User: The target is tyrosyl-DNA phosphodiesterase 2-like isoform X2, from Schistocerca.

Target sequence: MHEVQRMRSVNAFFESTQKGGINFTNDGDTPEIVINVDKKMVTNLGMMTTEPPSKFKLFSWNIDGLSEHNLKIRTKAVCKTIQFEKPDIIFLQEVIPETLNYIKDKLPEYVCIAGNTEGYFVATFLRRFTVYYDSHRVVEFPSSLMMRNYIAAEAHIGPLNLLLINTHLESTADHVAERINQLKRIFQEMLTCPEEKVVICGGDLNLREKDLTAAGGLPPGVDDLWISCGSRKTCQYTWDMLRNTNVEFPGKYKPRFRFDRLYLRNSHQKSVVPQFFGLVGIEKVTRTQSYPSDHWGIQVHFTIEKR

Starting minibinder: MMTVEEAIEEMEEIVYERYKADSGNMDEEDQEKLEVKLEELKKKIEILFKNGKMTEEQFLELISS

A model of the two together, with the target as the first chain:
Amino acid sequence: MHEVQRMRSVNAFFESTQKGGINFTNDGDTPEIVINVDKKMVTNLGMMTTEPPSKFKLFSWNIDGLSEHNLKIRTKAVCKTIQFEKPDIIFLQEVIPETLNYIKDKLPEYVCIAGNTEGYFVATFLRRFTVYYDSHRVVEFPSSLMMRNYIAAEAHIGPLNLLLINTHLESTADHVAERINQLKRIFQEMLTCPEEKVVICGGDLNLREKDLTAAGGLPPGVDDLWISCGSRKTCQYTWDMLRNTNVEFPGKYKPRFRFDRLYLRNSHQKSVVPQFFGLVGIEKVTRTQSYPSDHWGIQVHFTIEKR
Amino acid sequence: MMTVEEAIEEMEEIVYERYKADSGNMDEEDQEKLEVKLEELKKKIEILFKNGKMTEEQFLELISS
């Protein structure tokens, strides 16, 4: 069964389709070729390419769903950011049932995997037609006092097989021992995954550098993607009282944390190359003059290597 | 003895926790414990400053918390 894709998406150009179908847009006379005339009848617009994608984007963002302050406006801003950036894979943390329903409604182009149905939780989104969902597990951290878990999703992009781990590790300085146990569990997943797969793991890890040191550092073969992309200071901190006025609080001292991190365990063939690491959600919402979250989101752009 | 780096790290955690407390996720007993931790840390910071271990700018910034 071939999926069809409508011409009205980002695919307004005709070059890649070269299949002879009418596949263009303009103001007065654009034939809206319905690539998906039905799911069984495919025009060239619905089947824009036979080649697998050569690159993909991954987002991770704690969206502060536990704060009731401007929650609906902030969640809308999260969705607008996603719609503009069009990541292929999204890890969200601090999602609640109400914001999950809103996000699913606004992002129909994504498959949604939720980590829970109650409280607050992580949710993973996979962009239809670029990232193919295969299966998933939701794995509890049995000693967590905060109901923390992770989503381990199996997916593929063409011939690239992925294990995608989205988590929200135990919060606060008082729970370092549990956070270290959780981190080690995550590292075990990455290291035991078959070597032909690429493993990307992360989220709001709540890490301080001394936590990572106490856990024994990064395992061999596991790379921190901020470091891999040049350790740029301008995108280092993700919970940042100096820059993010959502976290403004009395006093002159402005702590900055790198809580949000992404790790890569590449395939033995080195199937992906991280090309860019950046922050997202760093534009204020005009009406509130505040940001969508107390965390910046993070993103990585990858290229997929041909064998 | 606590180092300047350790004092800064502890202050970072306390300020972060105060922000979380303001969002309503901490009961009154825990808020009191946090304020006690803050006052104890300020005393240690004063000792570090008096011993010449930090600049006046660092001291004033930290103690303002």

Expert: Every structure and outcome discussed here is a computed prediction, not a measurement.

User: Y19, on the binder's first helix, rests against target W239, V247 and D294. Assume Y19A is introduced. Is binding predicted to drop?

Expert: No, it's predicted to stay level. A19 still touches W239 and V247 but no longer reaches D294, suggesting that the large ring is dispensable. The starting design remains the template, meaning the best so far, on which each new design is built.

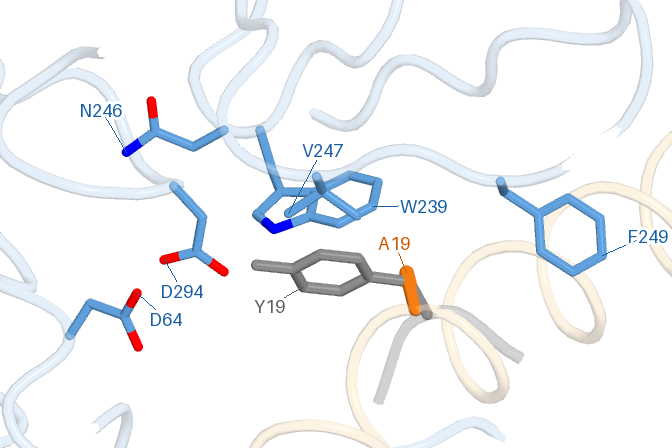
Binder Y19A near target W239, V247 and D294, with the old side chain gray, the new one orange and target residues blue. Here and below, any dashes link polar atoms that lie close in one sampled model; the discussion ignores those that don't recur across predictions.

User: At that same position beside target W239, V247 and D294, how does Y19P look for binding?

Expert: Poor; predicted binding deteriorates, and the binder cannot be placed reliably on the target. Since alanine is tolerated, the likely problem is the backbone: proline lacks the amide hydrogen that a helix uses for hydrogen bonding. The template keeps Y19.

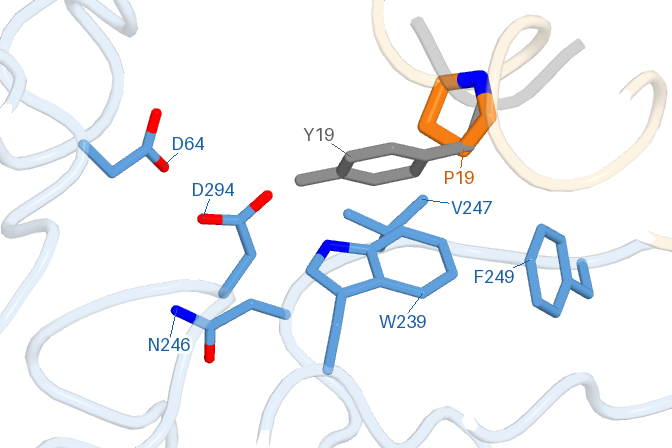
Binder Y19P, with target W239, V247 and D294.

User: Binder E13, also on the first helix, contacts target A173 and F257 and forms a salt bridge with R208. Would E13S make the binder better?

Expert: Probably not; it looks worse in the prediction. No dependable bound arrangement emerges, so the new contacts are unknown. Serine is short and neutral, making loss of the charge pair with R208 a plausible cause. E13 stays.

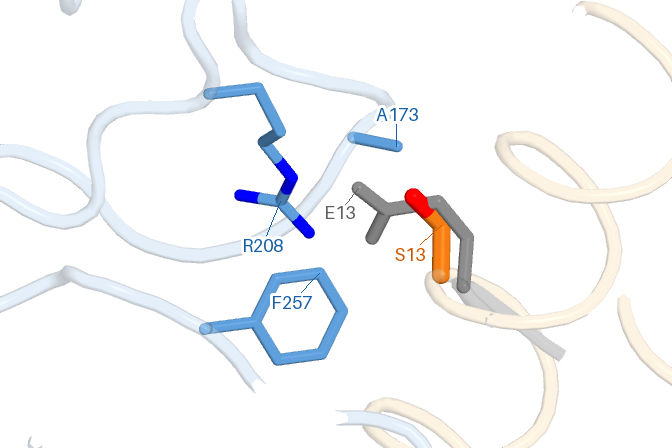
Binder E13S beside target A173, R208 and F257.

User: Y16 on the binder's first helix lies against target W239, F257 and F259, while its terminal S65 grazes target Y253. Gain, loss or no change from Y16F with S65R?

Expert: A predicted loss, with the binder's placement uncertain. One substitution removes a hydroxyl and the other adds a long, positive side chain, but this design alone cannot separate their effects. Neither is kept.

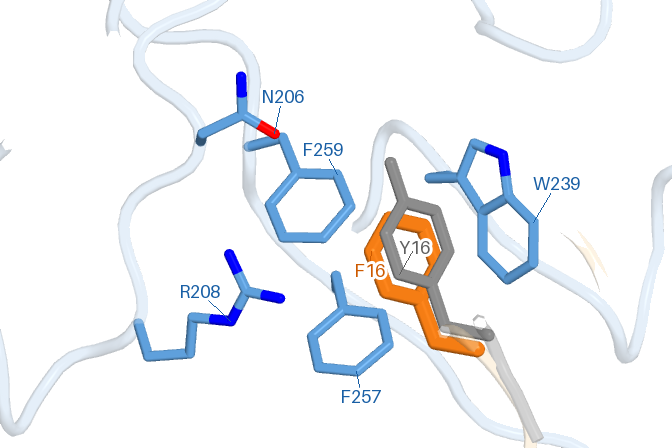
Binder Y16F among target W239, F257 and F259.

User: Binder R18, on the first helix, only brushes target F249. Is the R18H variant likely to gain or lose affinity?

Expert: Likely neither; predicted affinity holds. H18 settles against F249, as does binder S65, and binder Y16 and Y19 gain hydrogen bonds to target N206 and D64, respectively. These extra contacts bring no clear benefit, so the template is unchanged.

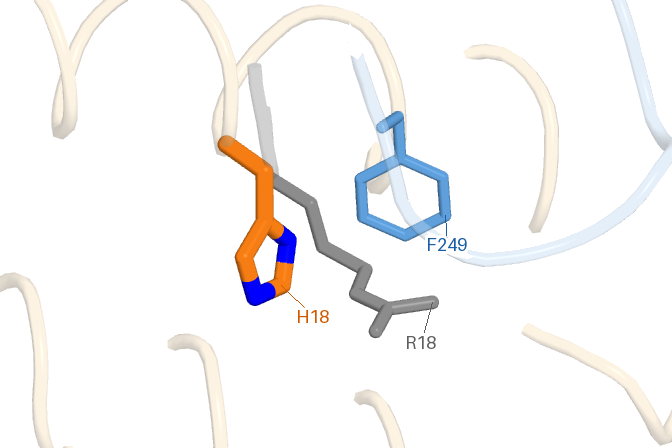
Binder R18H next to target F249.

User: E12 on the binder's first helix meets target Y253, P255 and F257. After E12D, how well does this binder bind?

Expert: Better than before, by the prediction. D12 keeps those contacts and adds a hydrogen bond to Y253. Aspartate carries the same charge on a shorter side chain, which probably positions the carboxylate better for that bond. E12D enters the template.

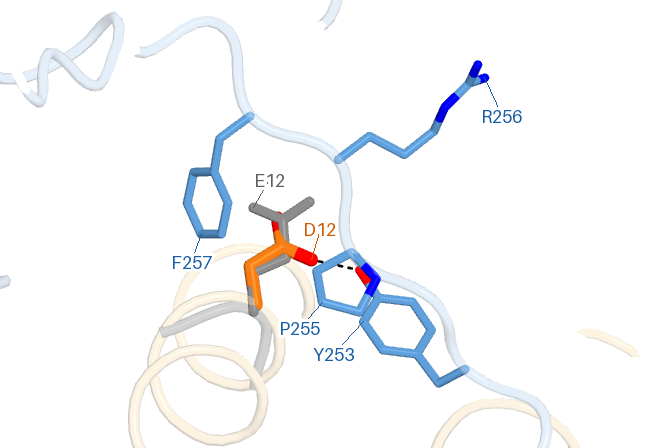
Binder E12D with target Y253, P255 and F257.

User: Binder G24, late in the first helix, has no consistent contact with the target. Assume G24L is introduced. Is binding predicted to drop?

Expert: No, it's predicted to rise. L24 reaches L66 on a target loop, probably extending the interface with a hydrophobic contact. Leucine also favors a helix more than glycine does, which may help. G24L is carried forward alongside E12D.

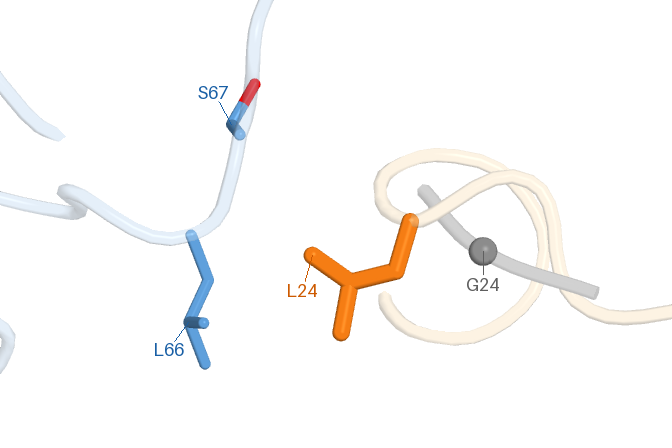
Binder G24L near target L66 and S67.

User: In this template, binder Y16 still sits against target W239, F257 and F259. How does Y16F alone look?

Expert: Unremarkable, with predicted binding unchanged. F16 meets the same aromatic residues, so the hydroxyl seems unnecessary. That points toward S65R as the cause of the earlier loss, although the template has changed since then. The template keeps Y16.

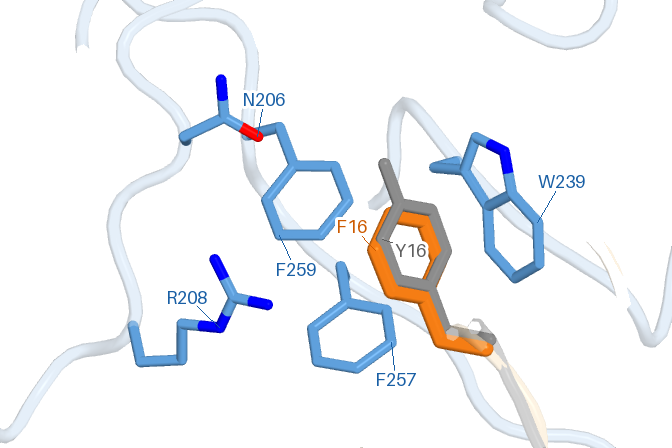
Binder Y16F facing target W239, F257 and F259.

User: Binder M11, on the first helix, touches target Y253, and binder E61, on the third, touches target K252 and Y253. Would M11F with E61D make the binder better?

Expert: Probably not; modelled binding looks worse. Both new residues touch Y253, but D61 misses K252. Elsewhere, binder S23 replaces L24 against target L66, binder E17 meets target T172, and binder K20 forms a salt bridge with target E94. The binder may be shifting into a less favorable fit, though neither substitution can be singled out. Both are dropped.

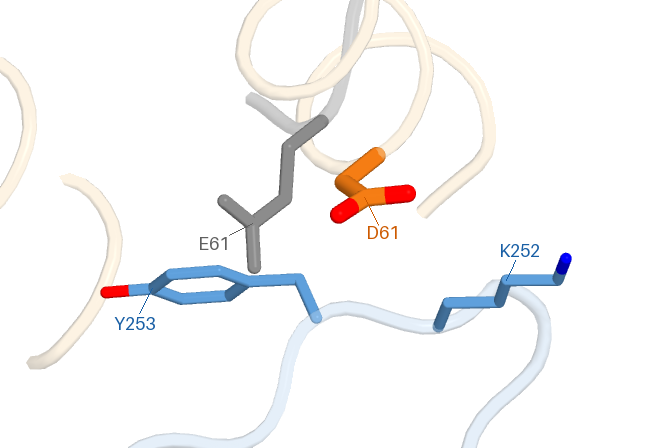
Binder E61D beside target K252 and Y253.

User: Back to binder Y16 and its target neighbors W239, F257 and F259. Gain, loss or no change from Y16E?

Expert: A large predicted loss, leaving no trustworthy model of the complex. With phenylalanine tolerated here, the likely explanation is that this aromatic patch suits a ring and offers little to compensate for burying a charge. The template stands.

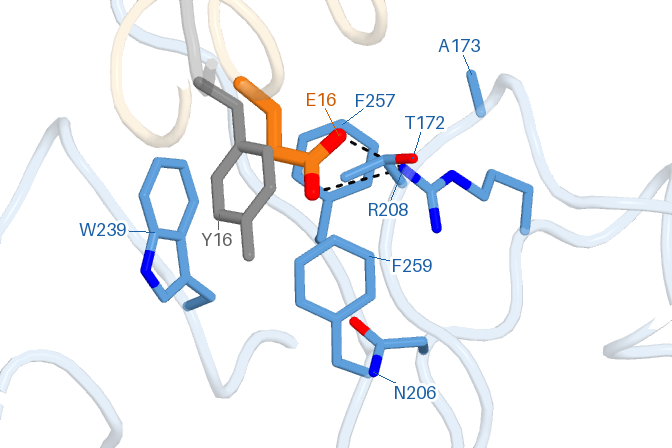
Binder Y16E with target R208, W239, F257 and F259.

User: Binder Y19 now contacts target W239, N246, V247, F249 and D294, with a hydrogen bond to the N246 backbone. Assess whether Y19M is likely to gain or lose affinity.

Expert: It is expected to lose affinity. M19 keeps W239, V247 and F249 and adds target M241, but gives up N246 and D294. Binder V15 moves from target M241 to Y253, binder E9 loses its salt bridge to target K210, and binder L24 leaves target L66. Given that alanine is tolerated in the starting design, this wider rearrangement may matter more than the missing ring. Y19 stays.

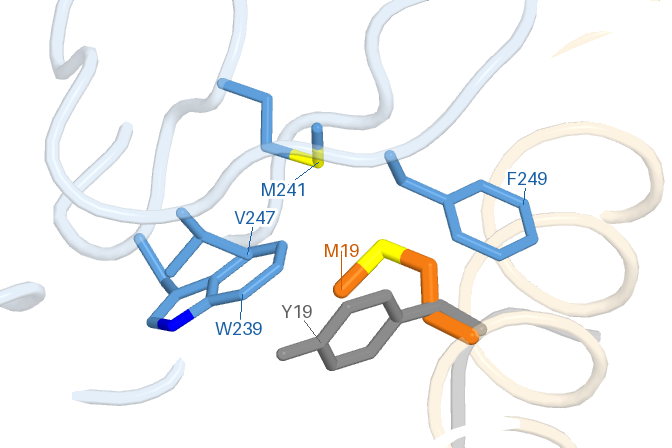
Binder Y19M near target W239, M241, V247 and F249, with the old binder overlaid on the new pose.

User: D22 on the binder's first helix leans on target F249. After D22K, how well does it bind?

Expert: Probably better than before, the prediction suggests. K22 also lies against F249, so that contact alone doesn't explain the gain. Lysine's long hydrocarbon stem and positive tip may suit an aromatic neighbor better than a short carboxylate does. D22K joins the template.

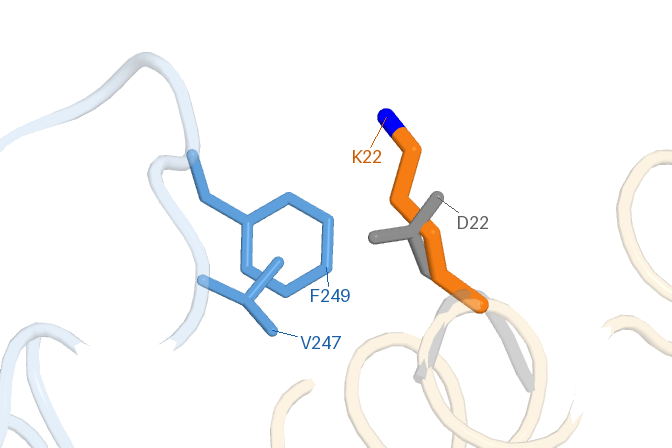
Binder D22K near target V247 and F249, with the old binder overlaid on the new pose.

User: Binder E13 still touches target A173 and F257 and pairs with R208. Assume E13D is introduced. Is binding predicted to drop?

Expert: No, it's predicted to stay level. D13 loses F257 but keeps A173 and the salt bridge. Binder S64 gains contact with target K252, while binder Y19 leaves target D294. Charge appears to matter more than length here. The template retains E13.

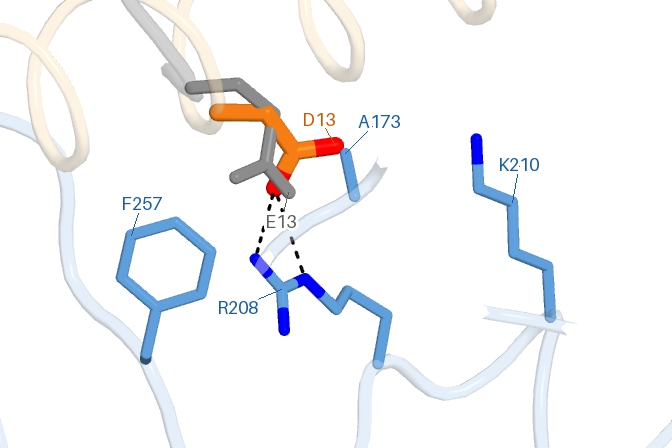
Binder E13D alongside target A173, R208 and F257.

User: On the binder's first helix, V15 touches target M241 and P255, and Y16 touches target W239, F257 and F259. How does V15L with Y16F look?

Expert: Promising: predicted binding improves. L15 keeps P255 and trades M241 for target Y253, while F16 holds the same aromatic partners. Since Y16F alone is neutral on an earlier template, the larger leucine probably drives the gain by filling space beside Y253, though a joint effect is possible. Both enter the template.

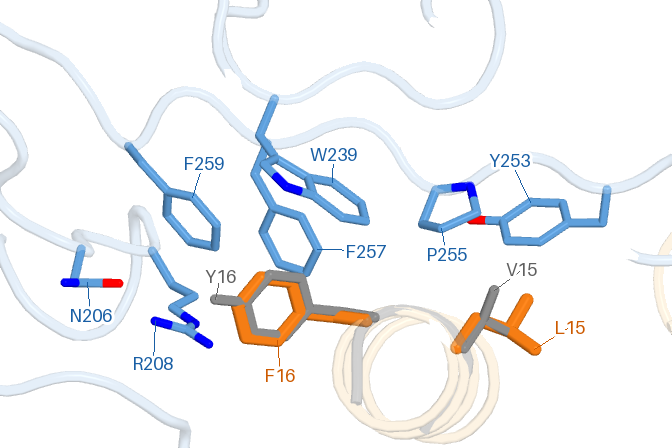
Binder V15L and Y16F with target W239, Y253, P255, F257 and F259.

User: Binder E13 retains its contacts with target A173 and F257 and its salt bridge to R208. Would E13I make the binder better?

Expert: Probably not; predicted binding is far worse. I13 only skims those residues, and the salt bridge is gone. Binder L15 and Y19 replace R18 against target F249, and Y19 leaves target M241. Binder E17 moves away from target D174 and hydrogen-bonds to the A173 backbone. With serine also unfavorable and aspartate tolerated, the missing negative charge is the likeliest cause. E13 stays.

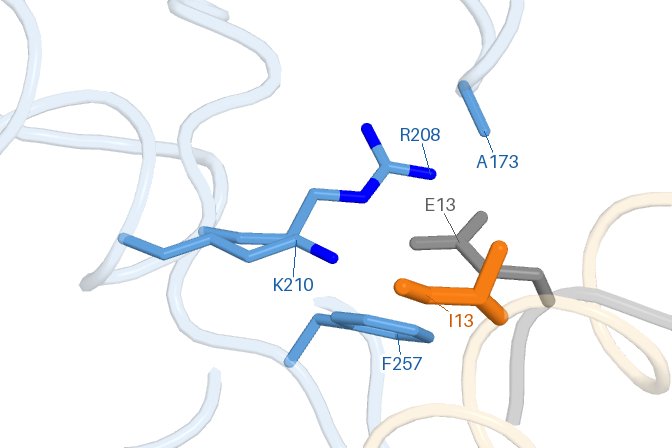
Binder E13I near target A173, R208 and F257.

User: Which design is best overall?

Expert: The one carrying E12D, V15L, Y16F, D22K and G24L. It is predicted to bind far better than the start, with a confidently modelled interface.

Its sequence: MMTVEEAIEEMDEILFERYKAKSLNMDEEDQEKLEVKLEELKKKIEILFKNGKMTEEQFLELISS

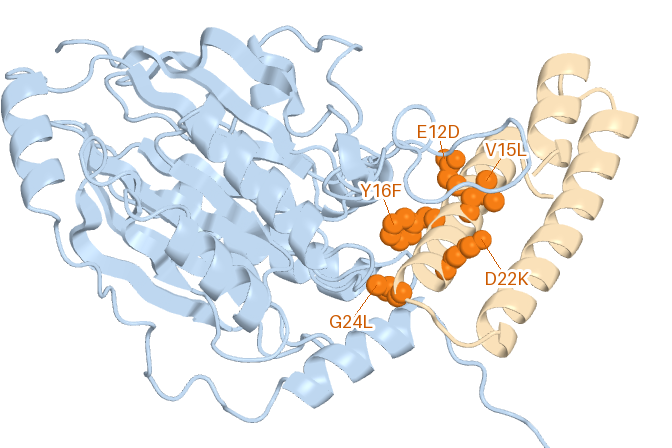
The whole final complex, with the target pale blue, the binder pale orange and side chains that differ from the start as orange spheres.

User: What does this target want from a binder?

Expert: The predictions favor a helix laid across the target's loops, with an acidic residue at binder position 13 for target R208 and an aromatic ring at 16 for target W239, F257 and F259. They also favor aspartate at 12 and probably leucine at 15, both against target Y253 and P255, lysine at 22 beside target V247 and F249, and leucine at 24 against target L66 and S67.

Supporting contacts, none tested in isolation, include salt bridges from binder E9 to target K210 and from binder K20 to target D64 and D294, while binder M11, E61, L62 and S64 gather around target K252 and Y253.

The predictions argue against removing the charge at binder position 13, placing glutamate at 16, or using proline or methionine at 19, where tyrosine or alanine serves. They also disfavor M11F combined with E61D, and possibly S65R.